Side-chain edits to a minibinder against an AhpD family alkylhydroperoxidase

The starting design was a helical minibinder of 73 residues that laid its third helix against the target, an AhpD family alkylhydroperoxidase from Actinomycetes. All structures and changes in binding described here came from computation, not experiment.

Target sequence: MATDHAHAGFDVPAGSDPLGRPVDGSLLGKFIGAAFDGCTSCQDAHLTILVQDAPTTARLVELACVGVQQAMGGLPANLTDLASSDPSSREFRLLVAAGLHEGNDVMWARCAEMAPVERRAAANTAADLLVGLMS

Starting design: DRWRRLLRRARRLIRRAQRILRRGGSRREIEEVAREFEELIEEFEELYREIASDDTTVIMLLLIMFKSRLIKQ

Computed backbone of the complex, before any changes:
Amino acid sequence: MATDHAHAGFDVPAGSDPLGRPVDGSLLGKFIGAAFDGCTSCQDAHLTILVQDAPTTARLVELACVGVQQAMGGLPANLTDLASSDPSSREFRLLVAAGLHEGNDVMWARCAEMAPVERRAAANTAADLLVGLMS
Amino acid sequence: DRWRRLLRRARRLIRRAQRILRRGGSRREIEEVAREFEELIEEFEELYREIASDDTTVIMLLLIMFKSRLIKQ
């Protein structure tokens, strides 16, 4: 990271899956910390790197879903509704619906098929949801 | 049982932190709550070494971020 902005850091663990895909846990933690602090310049810098890394993007989406499920006692239908006219985050909803209905491997594969701009849209929604858990 | 007790404790502590962040709190109150966050983070770190689950990861993330905001008060 080239910025001097200090944010809370959390090295996101390698995960519980022994066969887990290579995920950059340090980058995830830095991005989430910057998002939590509302530092858009650090957020954008980390996100530009993160979206080139499909496994790391998929992991972020997973954590957002886990957080929402914990906070709300379930996953709200609007987060998986592909027919929704909400212009934000269709990419996020596609990934979550794939994970929920077809399995985690399918969600990760679809994330890998996305262009970086599509992963950016999904990652921004995931960050907004995680930050929202704090309010 | 241990997992559920820690989860309930985490939720209560987060709610208490949210109240302080909205209304403010005395320095003594903030320091006390920050110490409780530190203790709870340590307990979840131990649990993570046993379970290594996404649920544990998200809760540790939330605890760390709330503690950071309280200290910045």

The middle of that helix covered a hydrophobic surface that included target Phe10 and Pro13 in a loop and target Ile32, Phe36, Leu63, Val66 and Met134 in helices. Salt bridges flanked it, from binder Asp54 to target Arg59 and from binder Lys72 to target Asp37. Each mutant was made from the running best and compared with it.

The first mutant was Thr57Val, at a threonine resting on target Pro13 and Leu63. Predicted binding was greatly improved, and the edit was kept. Valine touched the same residues, while target Leu63 traded contact with binder Val58 for binder Asp54. Replacing a hydroxyl with a methyl probably suited this nonpolar spot without demanding more room.

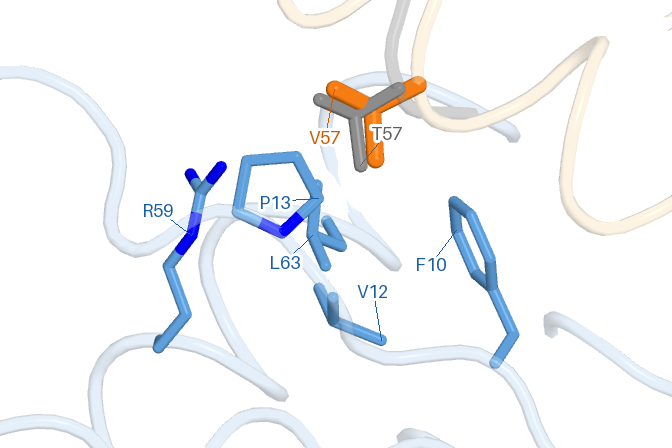
Thr57Val near target Pro13 and Leu63, with the old side chain gray, the new one orange and target residues blue. In every panel, a dashed line is a polar contact in that particular model; the text goes by what most predictions agree on, which may be fewer bonds.

Ile59His replaced a side chain that leaned on target Gln70. It came out far behind in the prediction and was dropped. The binder could not be placed reliably, so there were no contacts to explain the loss.

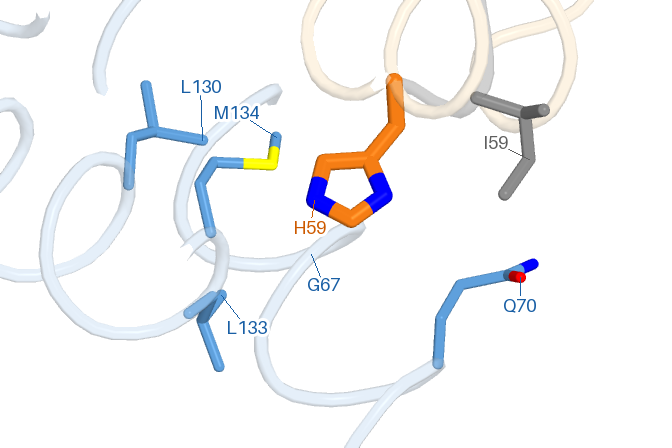
Ile59His with target Gly67, Gln70 and Leu133.

Phe66Trp enlarged a ring that lay against target Phe36 and Met134. The edit was predicted to destabilize the complex severely. No dependable pose emerged, so crowding by the bigger ring is only a guess.

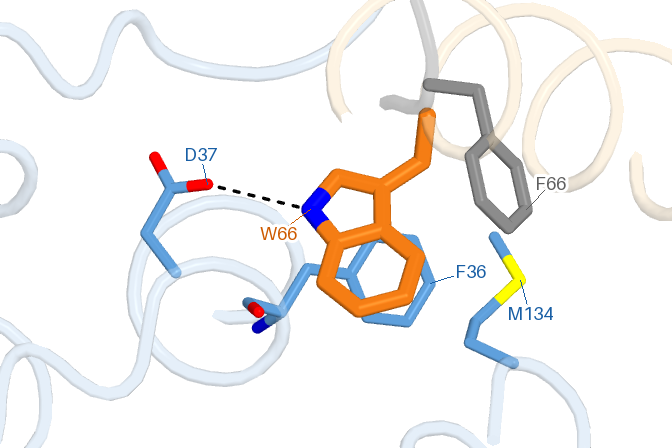
Phe66Trp with target Phe36, Asp37 and Met134.

Arg69Ala removed an arginine that touched target Phe36 and hydrogen-bonded to its backbone. Predicted binding was essentially unchanged, and the running best stayed. Alanine made no lasting target contact, which suggests that the arginine's interactions had contributed little.

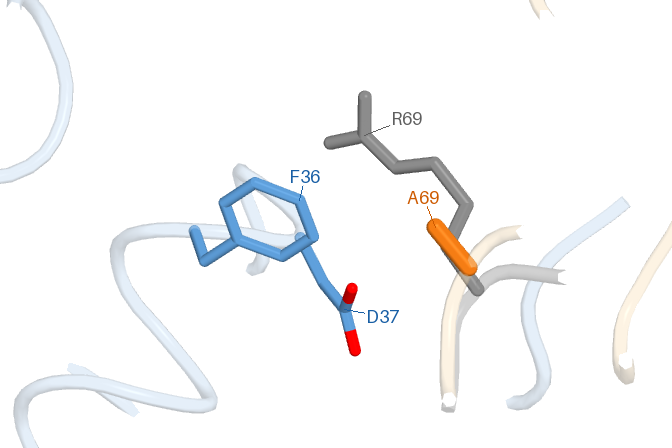
Arg69Ala beside target Phe36 and Asp37.

Thr56Ile changed a residue with no persistent contact to the target. Predicted affinity was higher, and the edit joined Thr57Val in the running best. Isoleucine did not engage the target either, and binder Ser68 lost touch with target Ala8. The contacts do not explain the gain, though isoleucine generally suits a helix better than threonine.

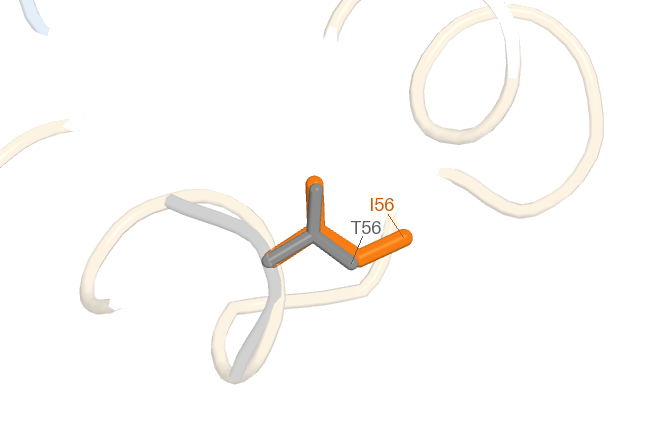
Thr56Ile, with no target residue near enough to draw.

Ile59His was then tried on this new background, where the isoleucine still met target Gln70. It came out about level in the prediction and was not kept. Histidine hydrogen-bonded to that glutamine, perhaps making up for the lost packing. Only Thr56Ile distinguished this mutant from the earlier one, so the edit's effect may depend on its surroundings.

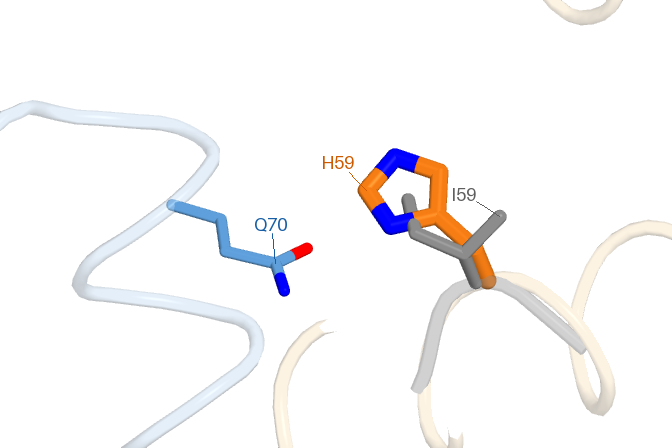
Ile59His beside target Gln70.

Leu62Val+Phe66Ile shrank two residues that both touched target Met134. The modelled interface held about steady, and neither edit was carried forward. Val62 still reached the methionine, Ile66 only grazed it and target Phe36, and binder Ile59 left target Gln70. Smaller hydrophobic residues seemed tolerable, at least as this pair.

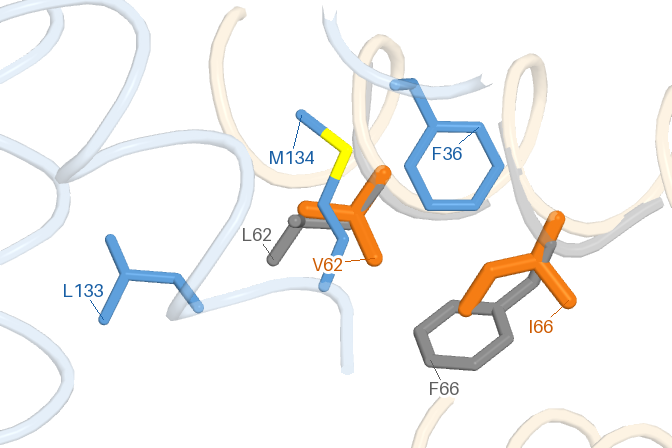
Leu62Val+Phe66Ile with target Phe36, Leu133 and Met134.

Asp54Ser+Leu62Gln altered two separate sites. The aspartate had paired with target Arg59 and touched target Leu63 and Val66, close to the like charge of target Glu62, while the leucine had rested on target Met134. Predicted binding was sharply reduced, and the binder had no reliable placement. Losing the salt bridge or making a hydrophobic contact polar could each have hurt, but this mutant cannot separate them.

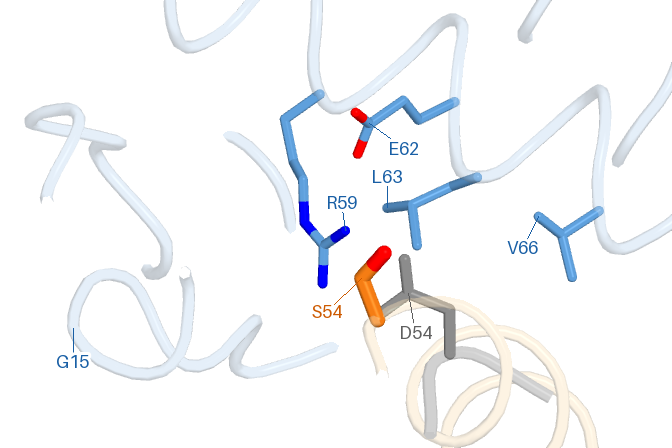
Asp54Ser with target Arg59, Glu62, Leu63 and Val66.

In Asp55Glu+Ile64Gln, the old aspartate had touched and hydrogen-bonded to target Gln70, and the isoleucine had lain on target Phe10. The pair was predicted to stabilize the complex, and both edits entered the running best. Glu55 lay against target Val66 and Gln70 without the hydrogen bonds. Gln64 kept target Phe10, reached target Asp11 and hydrogen-bonded to its backbone. Nearby, binder Met60 moved from target Phe10 to Pro13, and binder Ile59 left target Gln70. The new bond to the loop is a plausible cause, although neither edit was made alone.

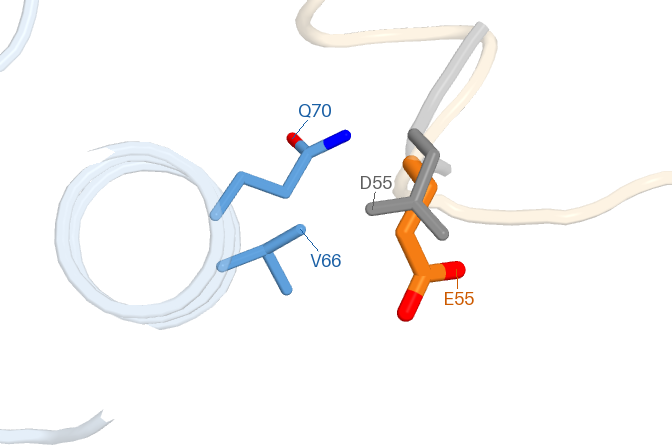
Asp55Glu beside target Val66 and Gln70.

Phe66Ile, now by itself, removed the ring that touched target Met134. This mutant came out behind in the prediction. Isoleucine kept the contact, but may have covered the methionine less well than an aromatic face. The earlier neutral result had involved Leu62Val and a different background.

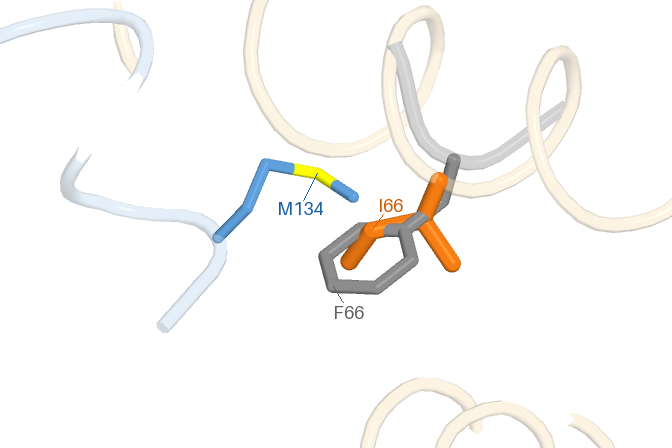
Phe66Ile beside target Met134.

Leu61Phe put a ring where leucine nestled among target Phe10, Ile32 and Leu130. The modelled interface deteriorated badly. Phenylalanine touched target Phe10, Val12, Leu28, Ile32 and Leu63, but the whole binder shifted, separating binder Tyr48 from target Pro13 and binder Asp54 from target Leu63. The ring was probably too bulky for the original arrangement.

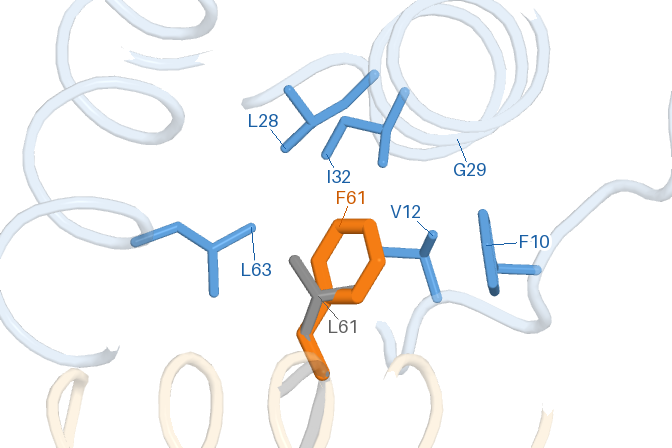
Leu61Phe, with the old binder overlaid on the new pose, among target Phe10, Val12, Leu28, Ile32 and Leu63.

Gln64Arg replaced the glutamine that touched target Phe10 and Asp11 and bonded to the latter's backbone. Predicted affinity was much lower. Arginine retained only target Phe10 and formed no salt bridge with the aspartate, while binder Met60 lost target Pro13 and binder Leu61 lost target Leu130. An opposite charge was apparently no substitute for a well-placed amide.

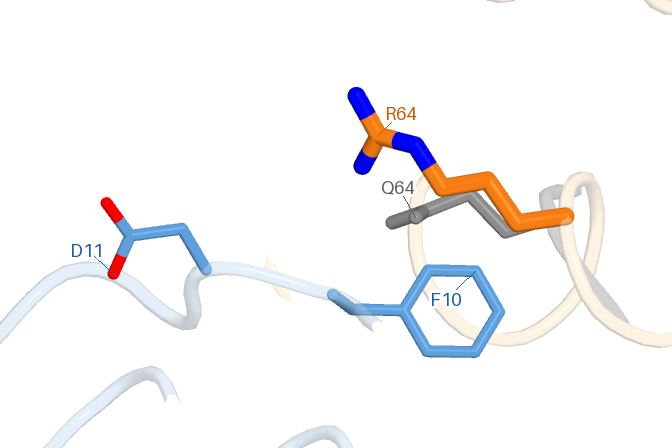
Gln64Arg beside target Phe10 and Asp11.

Ser68Leu enlarged a serine in contact with target Phe10 and Phe36. It made no appreciable difference to predicted binding, so serine stayed. Leucine met the same rings, and the extra hydrophobic bulk seemed to offer nothing there.

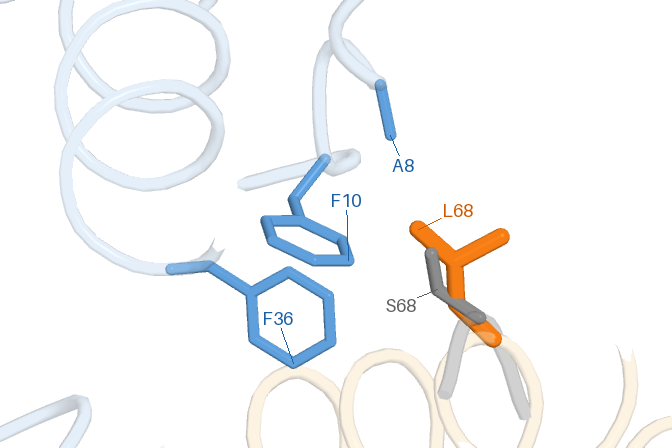
Ser68Leu with target Ala8, Phe10 and Phe36.

Phe66Leu swapped the ring on target Met134 for another aliphatic side chain. The prediction put it far behind the running best. Leucine still touched the methionine, but binder Ser68 lost target Phe36 and binder Arg69 lost target Met134. Phenylalanine may have had the shape to keep this end of the helix seated, which isoleucine matched better than leucine or tryptophan did.

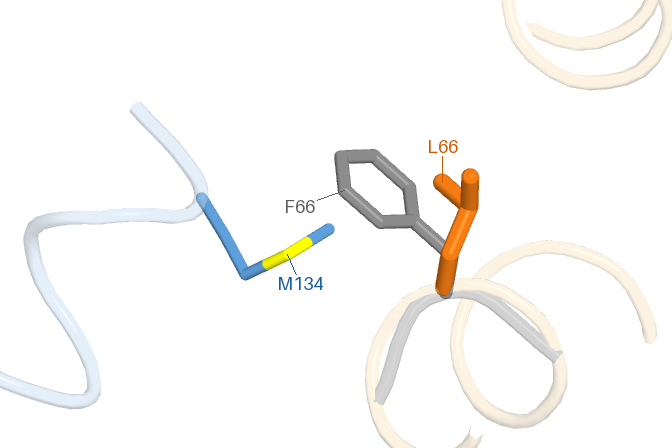
Phe66Leu beside target Met134.

Gln64Met exchanged the glutamine at target Phe10 and Asp11 for a nonpolar residue of similar length. This was predicted to destabilize the complex strongly. Like arginine, methionine kept only target Phe10 and lost the backbone hydrogen bond, strengthening the inference that the amide mattered.

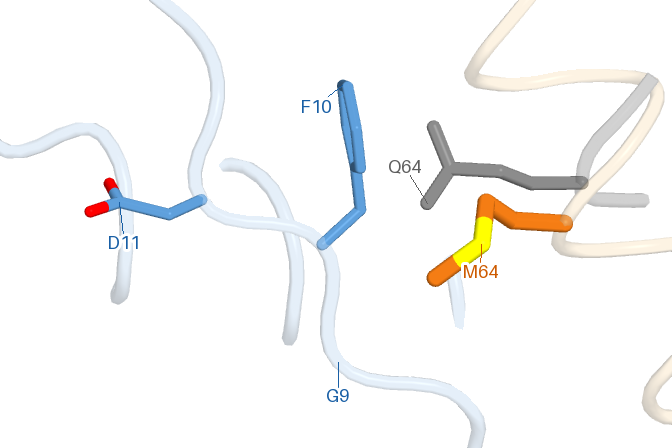
Gln64Met with target Gly9, Phe10 and Asp11.

Leu62Glu introduced a charge where leucine lay against target Leu133 and Met134. Predicted binding was reduced. Glutamate held on to the methionine alone, and binder Val58 lost target Leu63. A carboxylate is costly to strip of water, which probably made it a poor partner for this nonpolar patch.

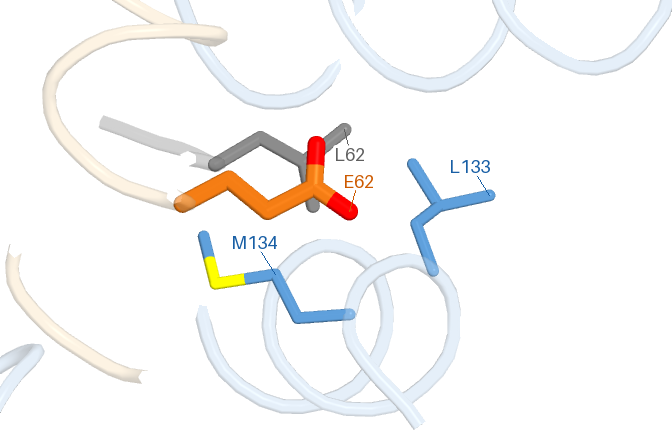
Leu62Glu beside target Leu133 and Met134.

Gln64Met+Ser68Thr changed both the glutamine at target Phe10 and Asp11 and the serine at target Phe10 and Phe36. The modelled interface deteriorated greatly. Met64 again touched only target Phe10, and Thr68 met target Ala8 instead of the rings. Since Gln64Met had caused a large loss alone, it could account for this one, and threonine did not rescue it.

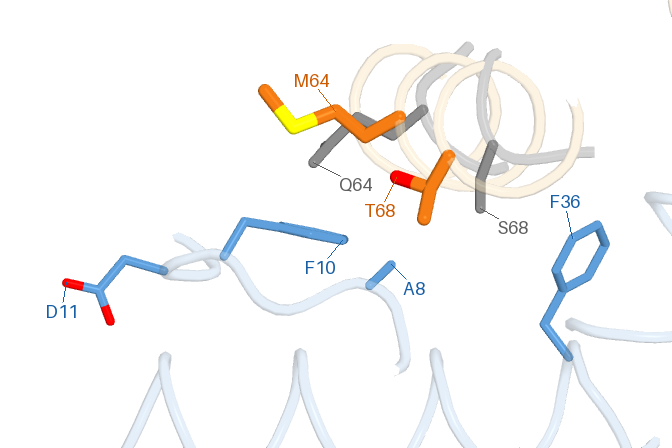
Gln64Met+Ser68Thr with target Ala8, Phe10, Asp11 and Phe36.

Glu55Trp+Arg69Met replaced a glutamate lying on target Val66 and Gln70 and an arginine lying on target Phe36 and Met134. Predicted affinity was far lower. Trp55 kept the same partners and Met69 kept only target Phe36, while binder Leu61 lost target Leu130 and binder Ser68 lost target Phe10. The earlier tolerance of Arg69Ala casts suspicion on the tryptophan, but that was another background and neither edit was isolated.

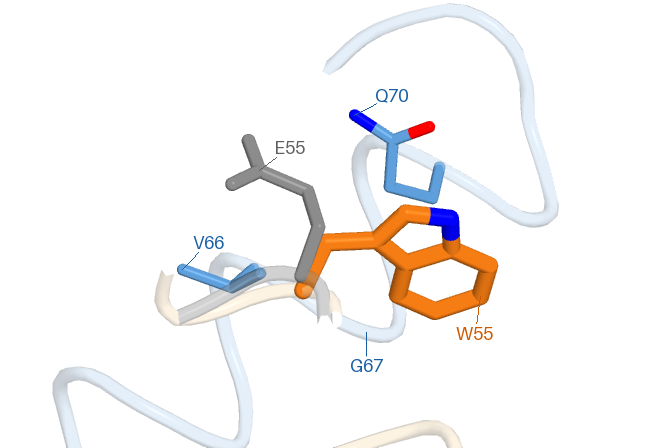
Glu55Trp with target Val66, Gly67 and Gln70.

The best design overall carried Asp55Glu+Thr56Ile+Thr57Val+Ile64Gln and came out far ahead of the start in the prediction, with a confidently modelled interface.

Final design: DRWRRLLRRARRLIRRAQRILRRGGSRREIEEVAREFEELIEEFEELYREIASDEIVVIMLLLQMFKSRLIKQ

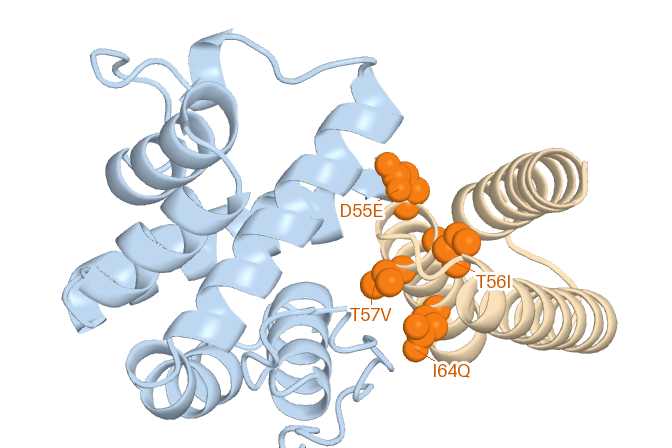
The whole final complex, with the target pale blue, the binder pale orange and side chains that differ from the start as orange spheres.

Against this target, the predictions favor a helix with a closely fitted hydrophobic face. On the binder, that means valine at 57 for target Pro13 and Leu63, leucine at 61 for target Phe10, Ile32 and Leu130, and a nonpolar residue at 62 with phenylalanine at 66 for target Met134. Binder Val58 and Met65 completed this face but were never varied. The predictions also favor glutamine at 64, bonding to the backbone of target Asp11, and isoleucine over threonine at 56. Glutamate at 55 and the salt bridges from binder Asp54 and Lys72 belonged to the best design, though their separate worth was untested, and positions 68 and 69 each tolerated a substitution. The changes to avoid, by these predictions, are more bulk at 61, larger or aliphatic replacements at 66, a polar residue at 57, a negative charge at 62, and loss of the amide at 64.